Side-chain changes in a nanobody against muconolactone D-isomerase

The starting design was a 116-residue nanobody (VHH): QVQLVESGGGLVQPRGSLRLSCAASGFTFSDYYMSWYRQAPGKEREMVSTIRSSGRVTNYSDSVKGRFTISRDNAKNTVYLHMNSLKPEDTAVYYCNAPFIKSIPWGQGTQVTVSS

Its target was muconolactone D-isomerase from an unclassified Rhodanobacter: MNFLLNIIVRMQDVDASTKCALMKQEHIAAREHIANGQLRHIWRTPAQSGNWSIWDVDSTTELHEIVSGLPLYPWMTVTVHPLAAHPLMPHVKEAGLSGSDT

Backbone model:
Amino acid sequence: MNFLLNIIVRMQDVDASTKCALMKQEHIAAREHIANGQLRHIWRTPAQSGNWSIWDVDSTTELHEIVSGLPLYPWMTVTVHPLAAHPLMPHVKEAGLSGSDT
Amino acid sequence: QVQLVESGGGLVQPRGSLRLSCAASGFTFSDYYMSWYRQAPGKEREMVSTIRSSGRVTNYSDSVKGRFTISRDNAKNTVYLHMNSLKPEDTAVYYCNAPFIKSIPWGQGTQVTVSS
Repeated sequence: MNFLLNIIVRMQDVDASTKCALMKQEHIAAREHIANGQLRHIWRTPAQSGNWSIWDVDSTTELHEIVSGLPLYPWMTVTVHPLAAHPLMPHVKEAGLSGSDT
Repeated sequence: QVQLVESGGGLVQPRGSLRLSCAASGFTFSDYYMSWYRQAPGKEREMVSTIRSSGRVTNYSDSVKGRFTISRDNAKNTVYLHMNSLKPEDTAVYYCNAPFIKSIPWGQGTQVTVSS
């Protein structure tokens, strides 16, 4: 199941050393979800603290647990857009991306 | 109470085989991906393999690719690791988990020892 997420991050009152440690933990978690084929794409939102991402997960419960377990979740505003298959792109596998970036 | 119990470890000769099992209880096992991790003495825990809740997608570390096979049985709330062509460097405590799912605690693990 595919989901488009928008994440906005606001950490105004977090000290620099805590923010650095949390960002490291966030990147470790994200890299594992990339390796597991769950986090398919992630882009920075230009001029914002946050991102747009595409997640392939097997249920809404799994998506909720993954996102709510991210180290930055207490500072995130998350918007979730469920995506269905489109007839013009019936097999949206990132042909060539999964093998070329690793 | 959420619980993961690893089993099937033991002493095995090089090029031998083992099957590890991880029994889950206290949560809806079929809702979650599961991974095997291992930790050798004095080393950090490392990911070995991952299987999605559907059983369709697996990931293997380069060190085990082609030798280990992950599988799951959602009706039995169990994830498996079939280990073939075992090497001394596979010696570790093996754990199952989904560590970025905060509701799932670590189990005690199962010891695998590969020696001649």

Numbering is sequential along each chain and follows no antibody scheme. All structures and all shifts in binding came from computation, and none was measured.

The nanobody sat across target helices and an adjoining strand and loop, a surface rich in acidic residues. CDR1 lay against target H33, T61, E62, E65 and I66. CDR2 met target A35, N36, D56 and D58, while CDR3 rested on target A29, E32, E65 and G69. From the framework, binder Y37 hydrogen-bonded to target E32. Each mutant was made from and compared with the reference, the best design so far, which at first was the starting design.

1. S53L replaced a CDR2 serine that hydrogen-bonded to target D58 through its backbone and side chain. Predicted affinity decreased, and the serine stayed. The mutant could not be placed reliably on the target. Leucine has no side-chain donor to offer a carboxylate, which may explain the loss.

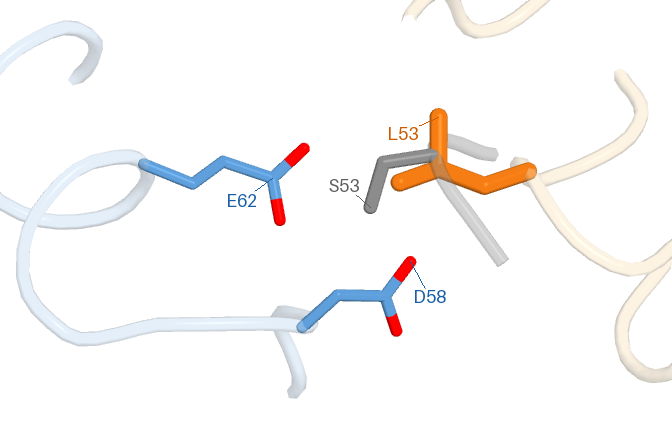
Binder change S53L, with the old side chain in gray, the new one in orange and target D58 and E62 in blue. In every panel, a dashed line is a polar contact in that particular model; the text follows the consensus of the predictions, so the two can differ.

2. F100M changed a CDR3 phenylalanine that rested against target A29 and E32. The mutant underperformed in silico and was set aside. Its position on the target was uncertain, so no contacts were available to explain the result.

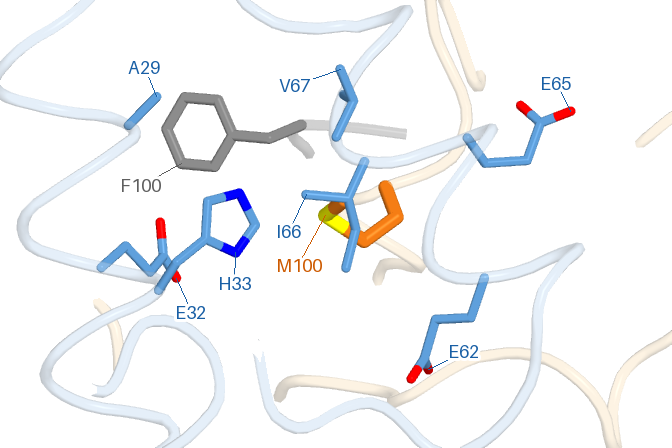
F100M laid onto the earlier design's pose, near target A29, E32, H33 and I66.

3. Y33R replaced a CDR1 tyrosine that lay against target H33 and I66 and made a backbone hydrogen bond to target E62. The mutant was expected to be a stronger binder and became the reference. The arginine kept that bond, formed a salt bridge with target D58 and hydrogen-bonded to the backbone of target N36 and D56. The pose shifted, bringing binder D31 against target S59 and adding hydrogen bonds from binder D31 to target T61 and binder Y32 to target E65. Binder Y37 and R52 lost their bonds to target E32 and the target D56 backbone, respectively. A long cation with several donors probably suited this cluster of carboxylates and backbone carbonyls.

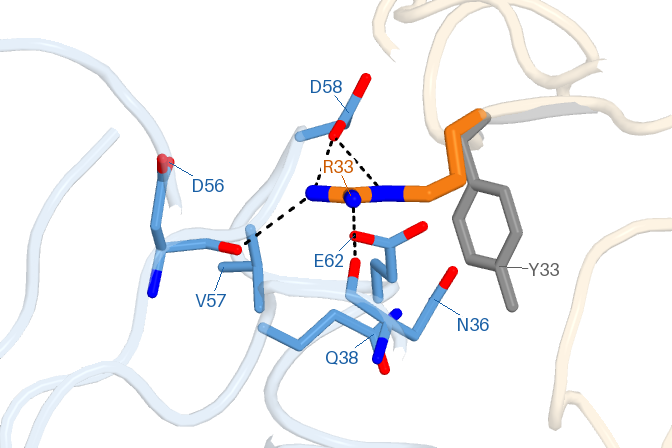
Y33R, with the old binder laid onto the new pose, among target N36, D56, D58 and E62.

4. S53K altered the CDR2 serine, which still hydrogen-bonded to target D58 and now also pressed against it. The predicted effect was strongly negative, and the reference stood. No dependable pose emerged. A charge complementary to the aspartate was evidently not enough, perhaps because lysine holds its donor too far from the backbone for so close a partner.

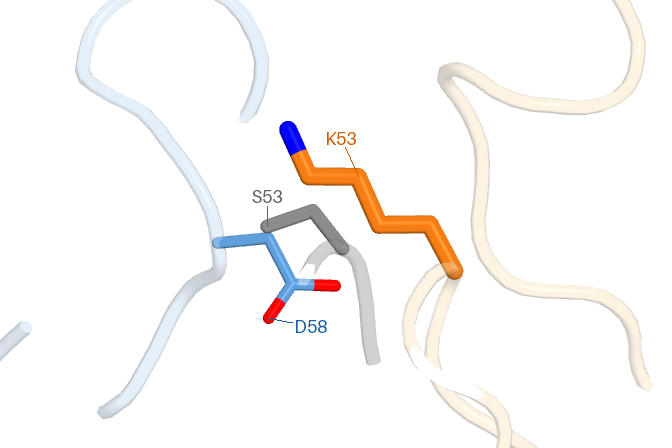
S53K beside target D58.

5. S53H put histidine in place of the same serine, again at target D58. Predicted affinity was essentially unchanged, so serine was retained. Histidine reproduced the backbone and side-chain hydrogen bonds and the close contact, suggesting that a larger residue could fit if it preserved this bonding.

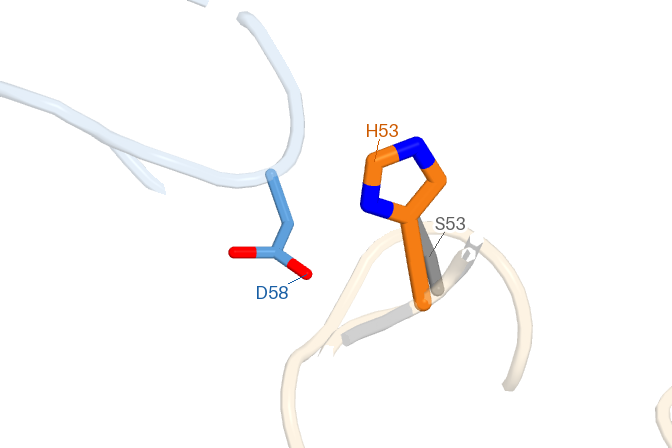
S53H beside target D58.

6. I101R changed a CDR3 isoleucine that leaned on target E65, in a helix. The mutant was expected to be a much weaker binder and was dropped. It had no reliable placement on the target. Despite the acid nearby, the position may have needed a compact nonpolar side chain.

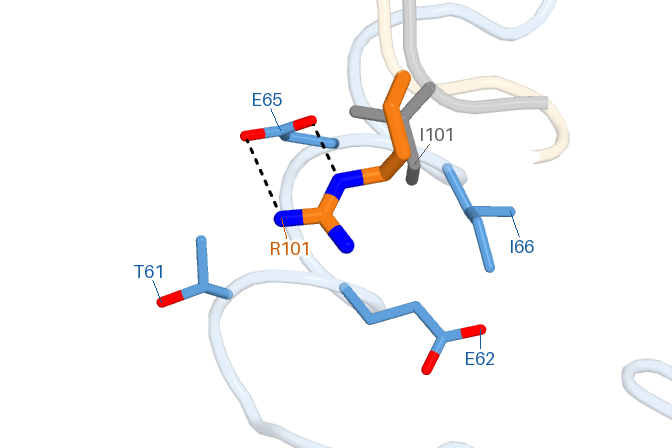
I101R with target T61, E62, E65 and I66.

7. Y32F removed the hydroxyl from a CDR1 tyrosine that lay against target E62 and E65 and hydrogen-bonded to the latter. Predicted affinity increased, and the change joined Y33R in the reference. The ring gave up the hydrogen bond but now covered target T61 as well. Next to it, binder R33 gained a salt bridge with target E62 and a backbone hydrogen bond to target D58. The plain ring probably settled better on the helix, helping to position the arginine.

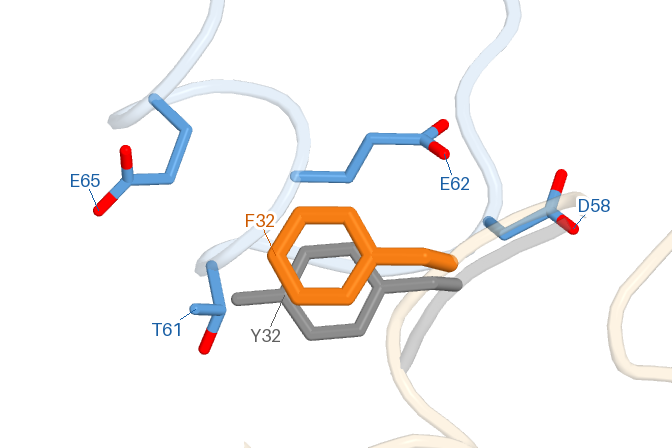
Y32F with target D58, T61, E62 and E65.

8. S103G removed a CDR3 side chain that, in the reference, hydrogen-bonded to target E65. The change was expected to reduce affinity sharply and was not kept. Glycine only grazed that glutamate. Loss of the hydroxyl was the likely cause, possibly compounded by a more flexible loop.

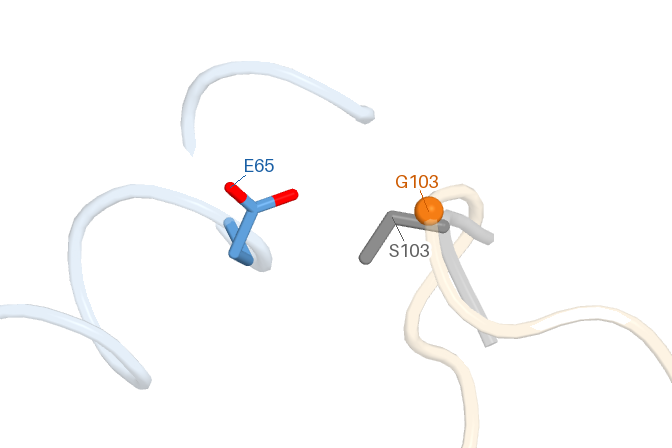
S103G beside target E65.

9. F100G removed the CDR3 ring, which by now lay against target E32, H33 and N36. The mutant outperformed the reference in silico and replaced it, carrying Y33R and Y32F along. Glycine made only glancing contact with those residues and with target Q38 and I66. Binder P99 gained a backbone hydrogen bond to target Q38, while binder R33 lost its backbone bond to target E62. Removing the rigid ring may have let the neighboring backbone approach the target.

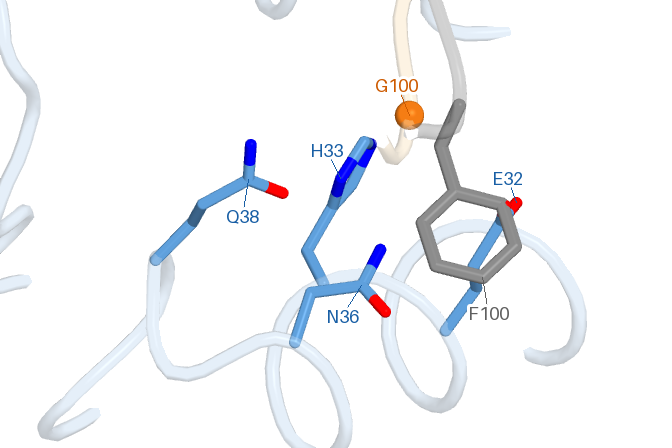
F100G with target E32, H33, N36 and Q38.

10. F32T replaced the CDR1 ring covering target T61, E62 and E65. Predicted affinity fell steeply, and phenylalanine stayed. Threonine merely brushed target D58, and binder D31 lost contacts with target S59 and T61. New hydrogen bonds elsewhere, including binder S35 to target N36, did not compensate. The small side chain probably could not keep this end of CDR1 seated.

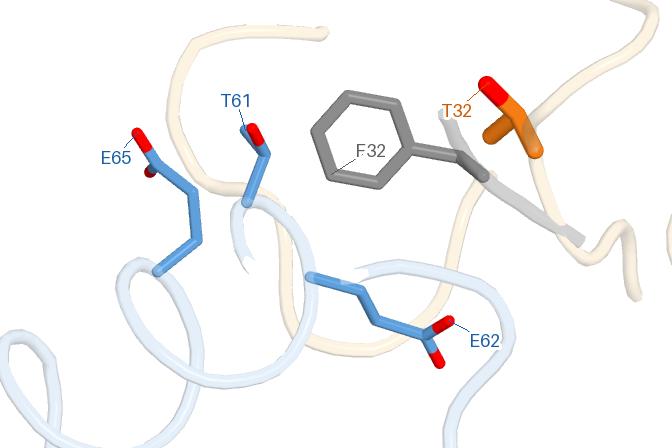
F32T with target T61, E62 and E65.

11. S53D put an acid in place of the CDR2 serine bonded to target D58. The predicted effect was negative, leaving the reference as it was. Aspartate kept the backbone hydrogen bond and close contact but lost the side-chain bond. It also brought its negative charge close to the target's, which was likely repulsive.

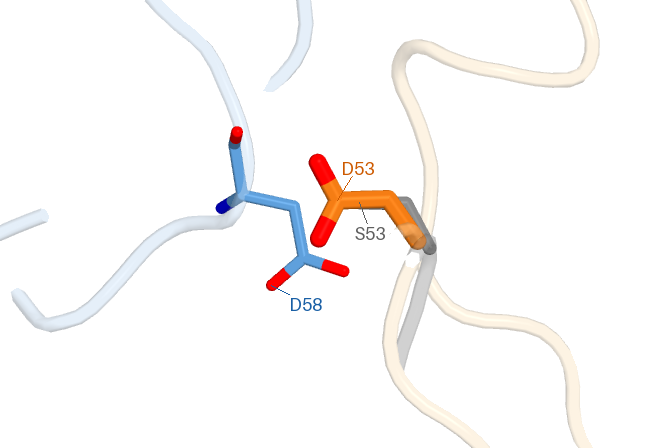
S53D beside target D58.

12. R52Y changed a CDR2 arginine that formed salt bridges with target D56 and D58 and lay against the latter. The mutant was expected to be a weaker binder and was set aside. Tyrosine still rested on target D58, but binder R33 lost its backbone bond to that residue, and binder K102 its packing against target G69. The missing charge pairing was the most plausible cause.

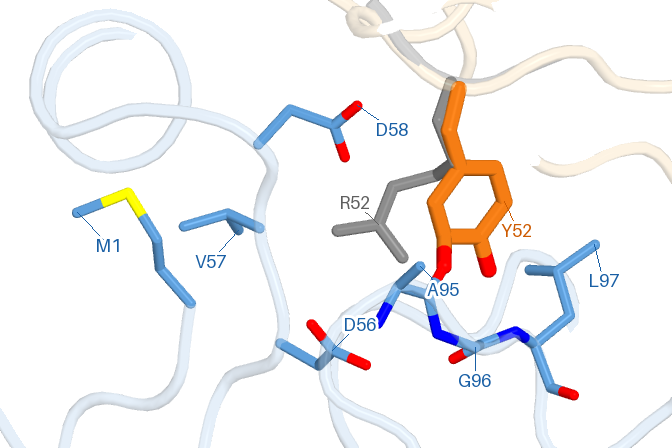
R52Y with target M1, D56, V57 and D58.

13. I101K replaced the CDR3 isoleucine, now in contact with target E65 and I66. The mutant underperformed by a wide margin in silico, and isoleucine was retained. Lysine formed a salt bridge with target E65 but no longer lay against target I66. Although hydrogen bonds appeared elsewhere, CDR3 lost those from binder P99, K102 and S103 to target Q38, G69 and E65, respectively. Together with I101R, this suggested that nonpolar packing here organized the loop in a way a long cation could not.

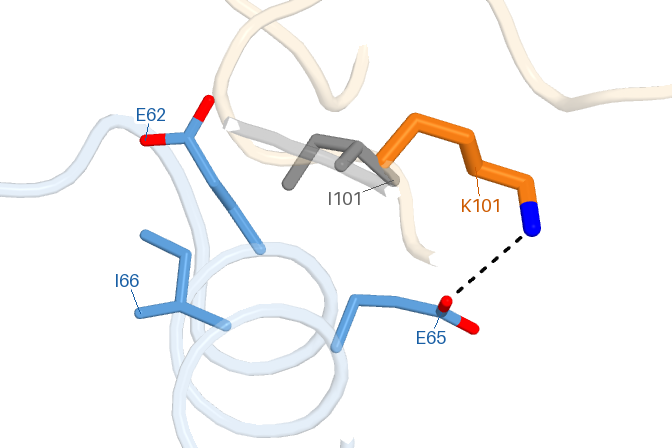
I101K with target E62, E65 and I66.

14. R52T put a short, neutral residue in place of the CDR2 arginine paired with target D56 and D58. Predicted affinity decreased greatly, and the reference stood. Threonine scarcely reached target D58. Binder R33 now pressed on that aspartate but lost its backbone bond to it. Tyrosine had at least preserved the packing, so losing both charge and reach probably explained the larger penalty.

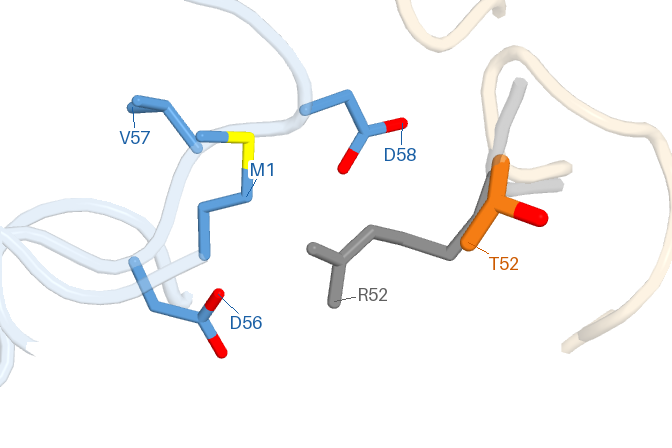
R52T with target M1, D56, V57 and D58.

15. F32K exchanged the CDR1 ring on target T61, E62 and E65 for a flexible cation. The change was expected to reduce affinity severely and was discarded. The pose shifted, lysine only skimmed target D58 and E65, and binder D31 again lost contacts with target S59 and T61. Acidic as it was, this stretch of helix seemed to favor a broad nonpolar face over an opposite charge.

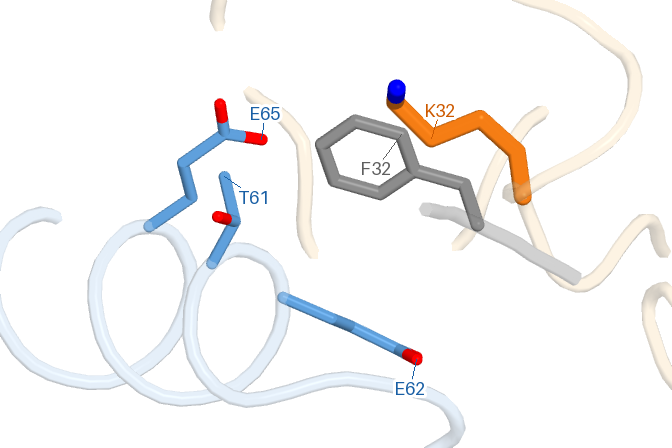
F32K with target T61, E62 and E65.

16. G100M added a side chain to the CDR3 glycine, which had only light contact around target E32, H33 and N36. The predicted effect was neutral, so glycine remained. Methionine lay against target A29, E32 and H33, and binder R33 traded its backbone bond to target D58 for one to target E62. The added packing brought no apparent benefit. Methionine had fared worse than phenylalanine in the starting design, so the preference here probably depended on the pose and the CDR1 changes, beyond size alone.

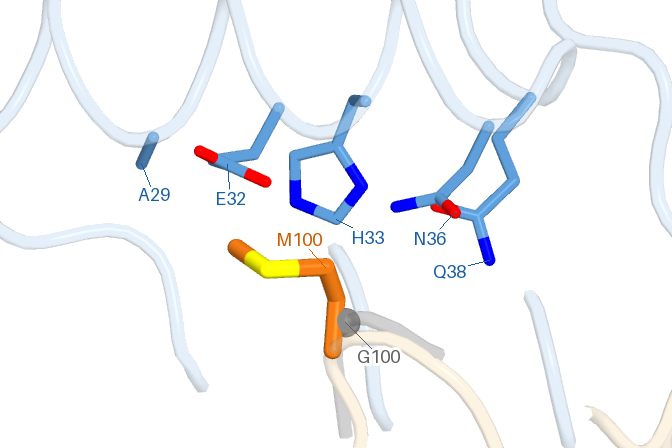
G100M with target A29, E32, H33, N36 and Q38.

17. R33K changed the CDR1 arginine that paired with target D58 and E62, touched target Q38 and bonded to the backbone of target N36 and D56. The mutant underperformed in silico, and arginine was kept. Lysine rested on target D58 and made a backbone hydrogen bond to target E62, without any salt bridge. The network apparently needed arginine's forked guanidinium group as well as its charge.

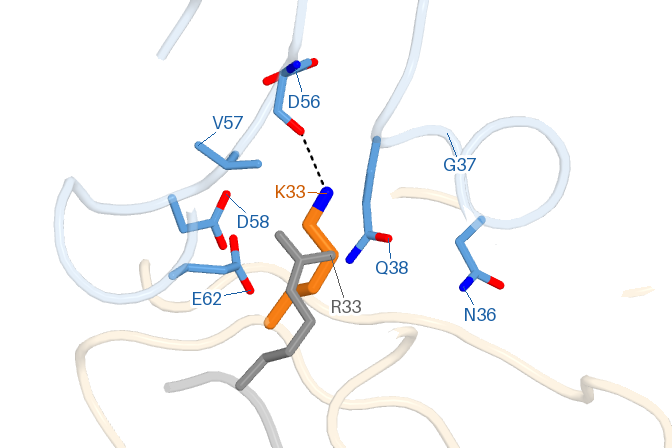
R33K with target N36, Q38, D56, D58 and E62.

18. F32H put a smaller, polar ring in place of the CDR1 phenylalanine on target T61, E62 and E65. The mutant was expected to be a far weaker binder and was not adopted. Histidine made only faint contact with target D58, and binder D31 lost contacts with target S59 and T61. The resemblance to F32T suggested that aromaticity was insufficient without a large nonpolar surface.

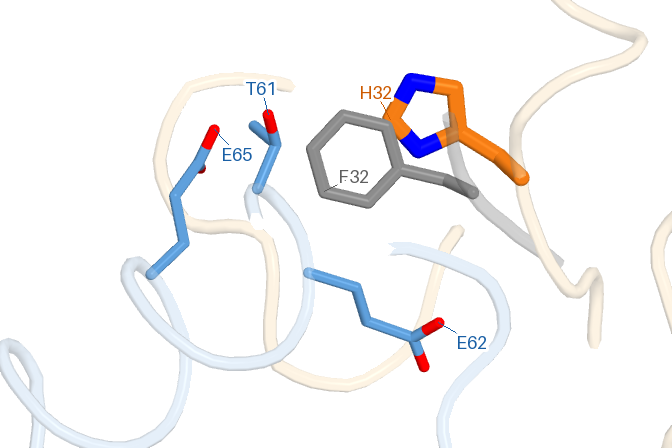
F32H with target T61, E62 and E65.

The best design overall was mutant 9, which carried Y32F, Y33R and F100G. Its predicted affinity was far higher than that of the starting design, and its interface was modelled with confidence.

Its sequence was: QVQLVESGGGLVQPRGSLRLSCAASGFTFSDFRMSWYRQAPGKEREMVSTIRSSGRVTNYSDSVKGRFTISRDNAKNTVYLHMNSLKPEDTAVYYCNAPGIKSIPWGQGTQVTVSS

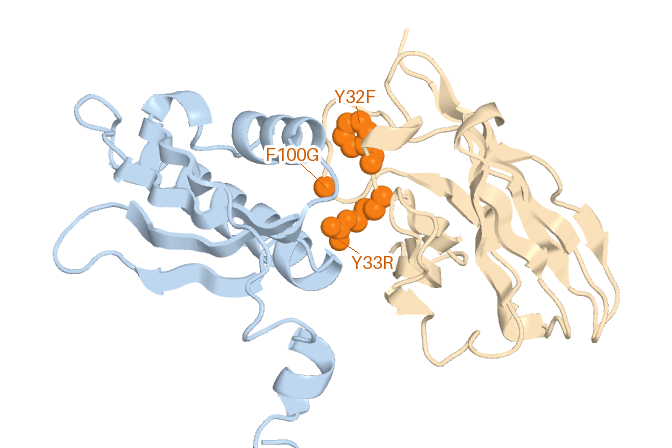
The whole final complex, with the target in pale blue, the binder in pale orange and the side chains that differ from the start as orange spheres.

The predictions favored a binder that surrounded target D58 with cations and hydrogen-bond donors. Arginine was preferred at binder position 33, where it also reached target E62 and nearby backbone, and at position 52, where it also paired with target D56. Binder position 53 did best with a side chain able to donate a hydrogen bond at short range, either serine or histidine. Leucine, aspartate and especially lysine were disfavored there.

Along the target helix bearing T61, E62, E65 and I66, the predictions favored nonpolar packing from phenylalanine at binder position 32 and isoleucine at 101, with binder S103 supplying a hydrogen bond to target E65. Binder D31, P99 and K102 added contacts but were never varied, and position 100 needed no side chain in the final setting. The changes to avoid were those that removed either arginine or the hydroxyl at 103, made position 32 small or polar, or placed a positive charge at 32, 53 or 101. On this acidic surface, a nearby carboxylate alone did not make a cation favorable in the predictions.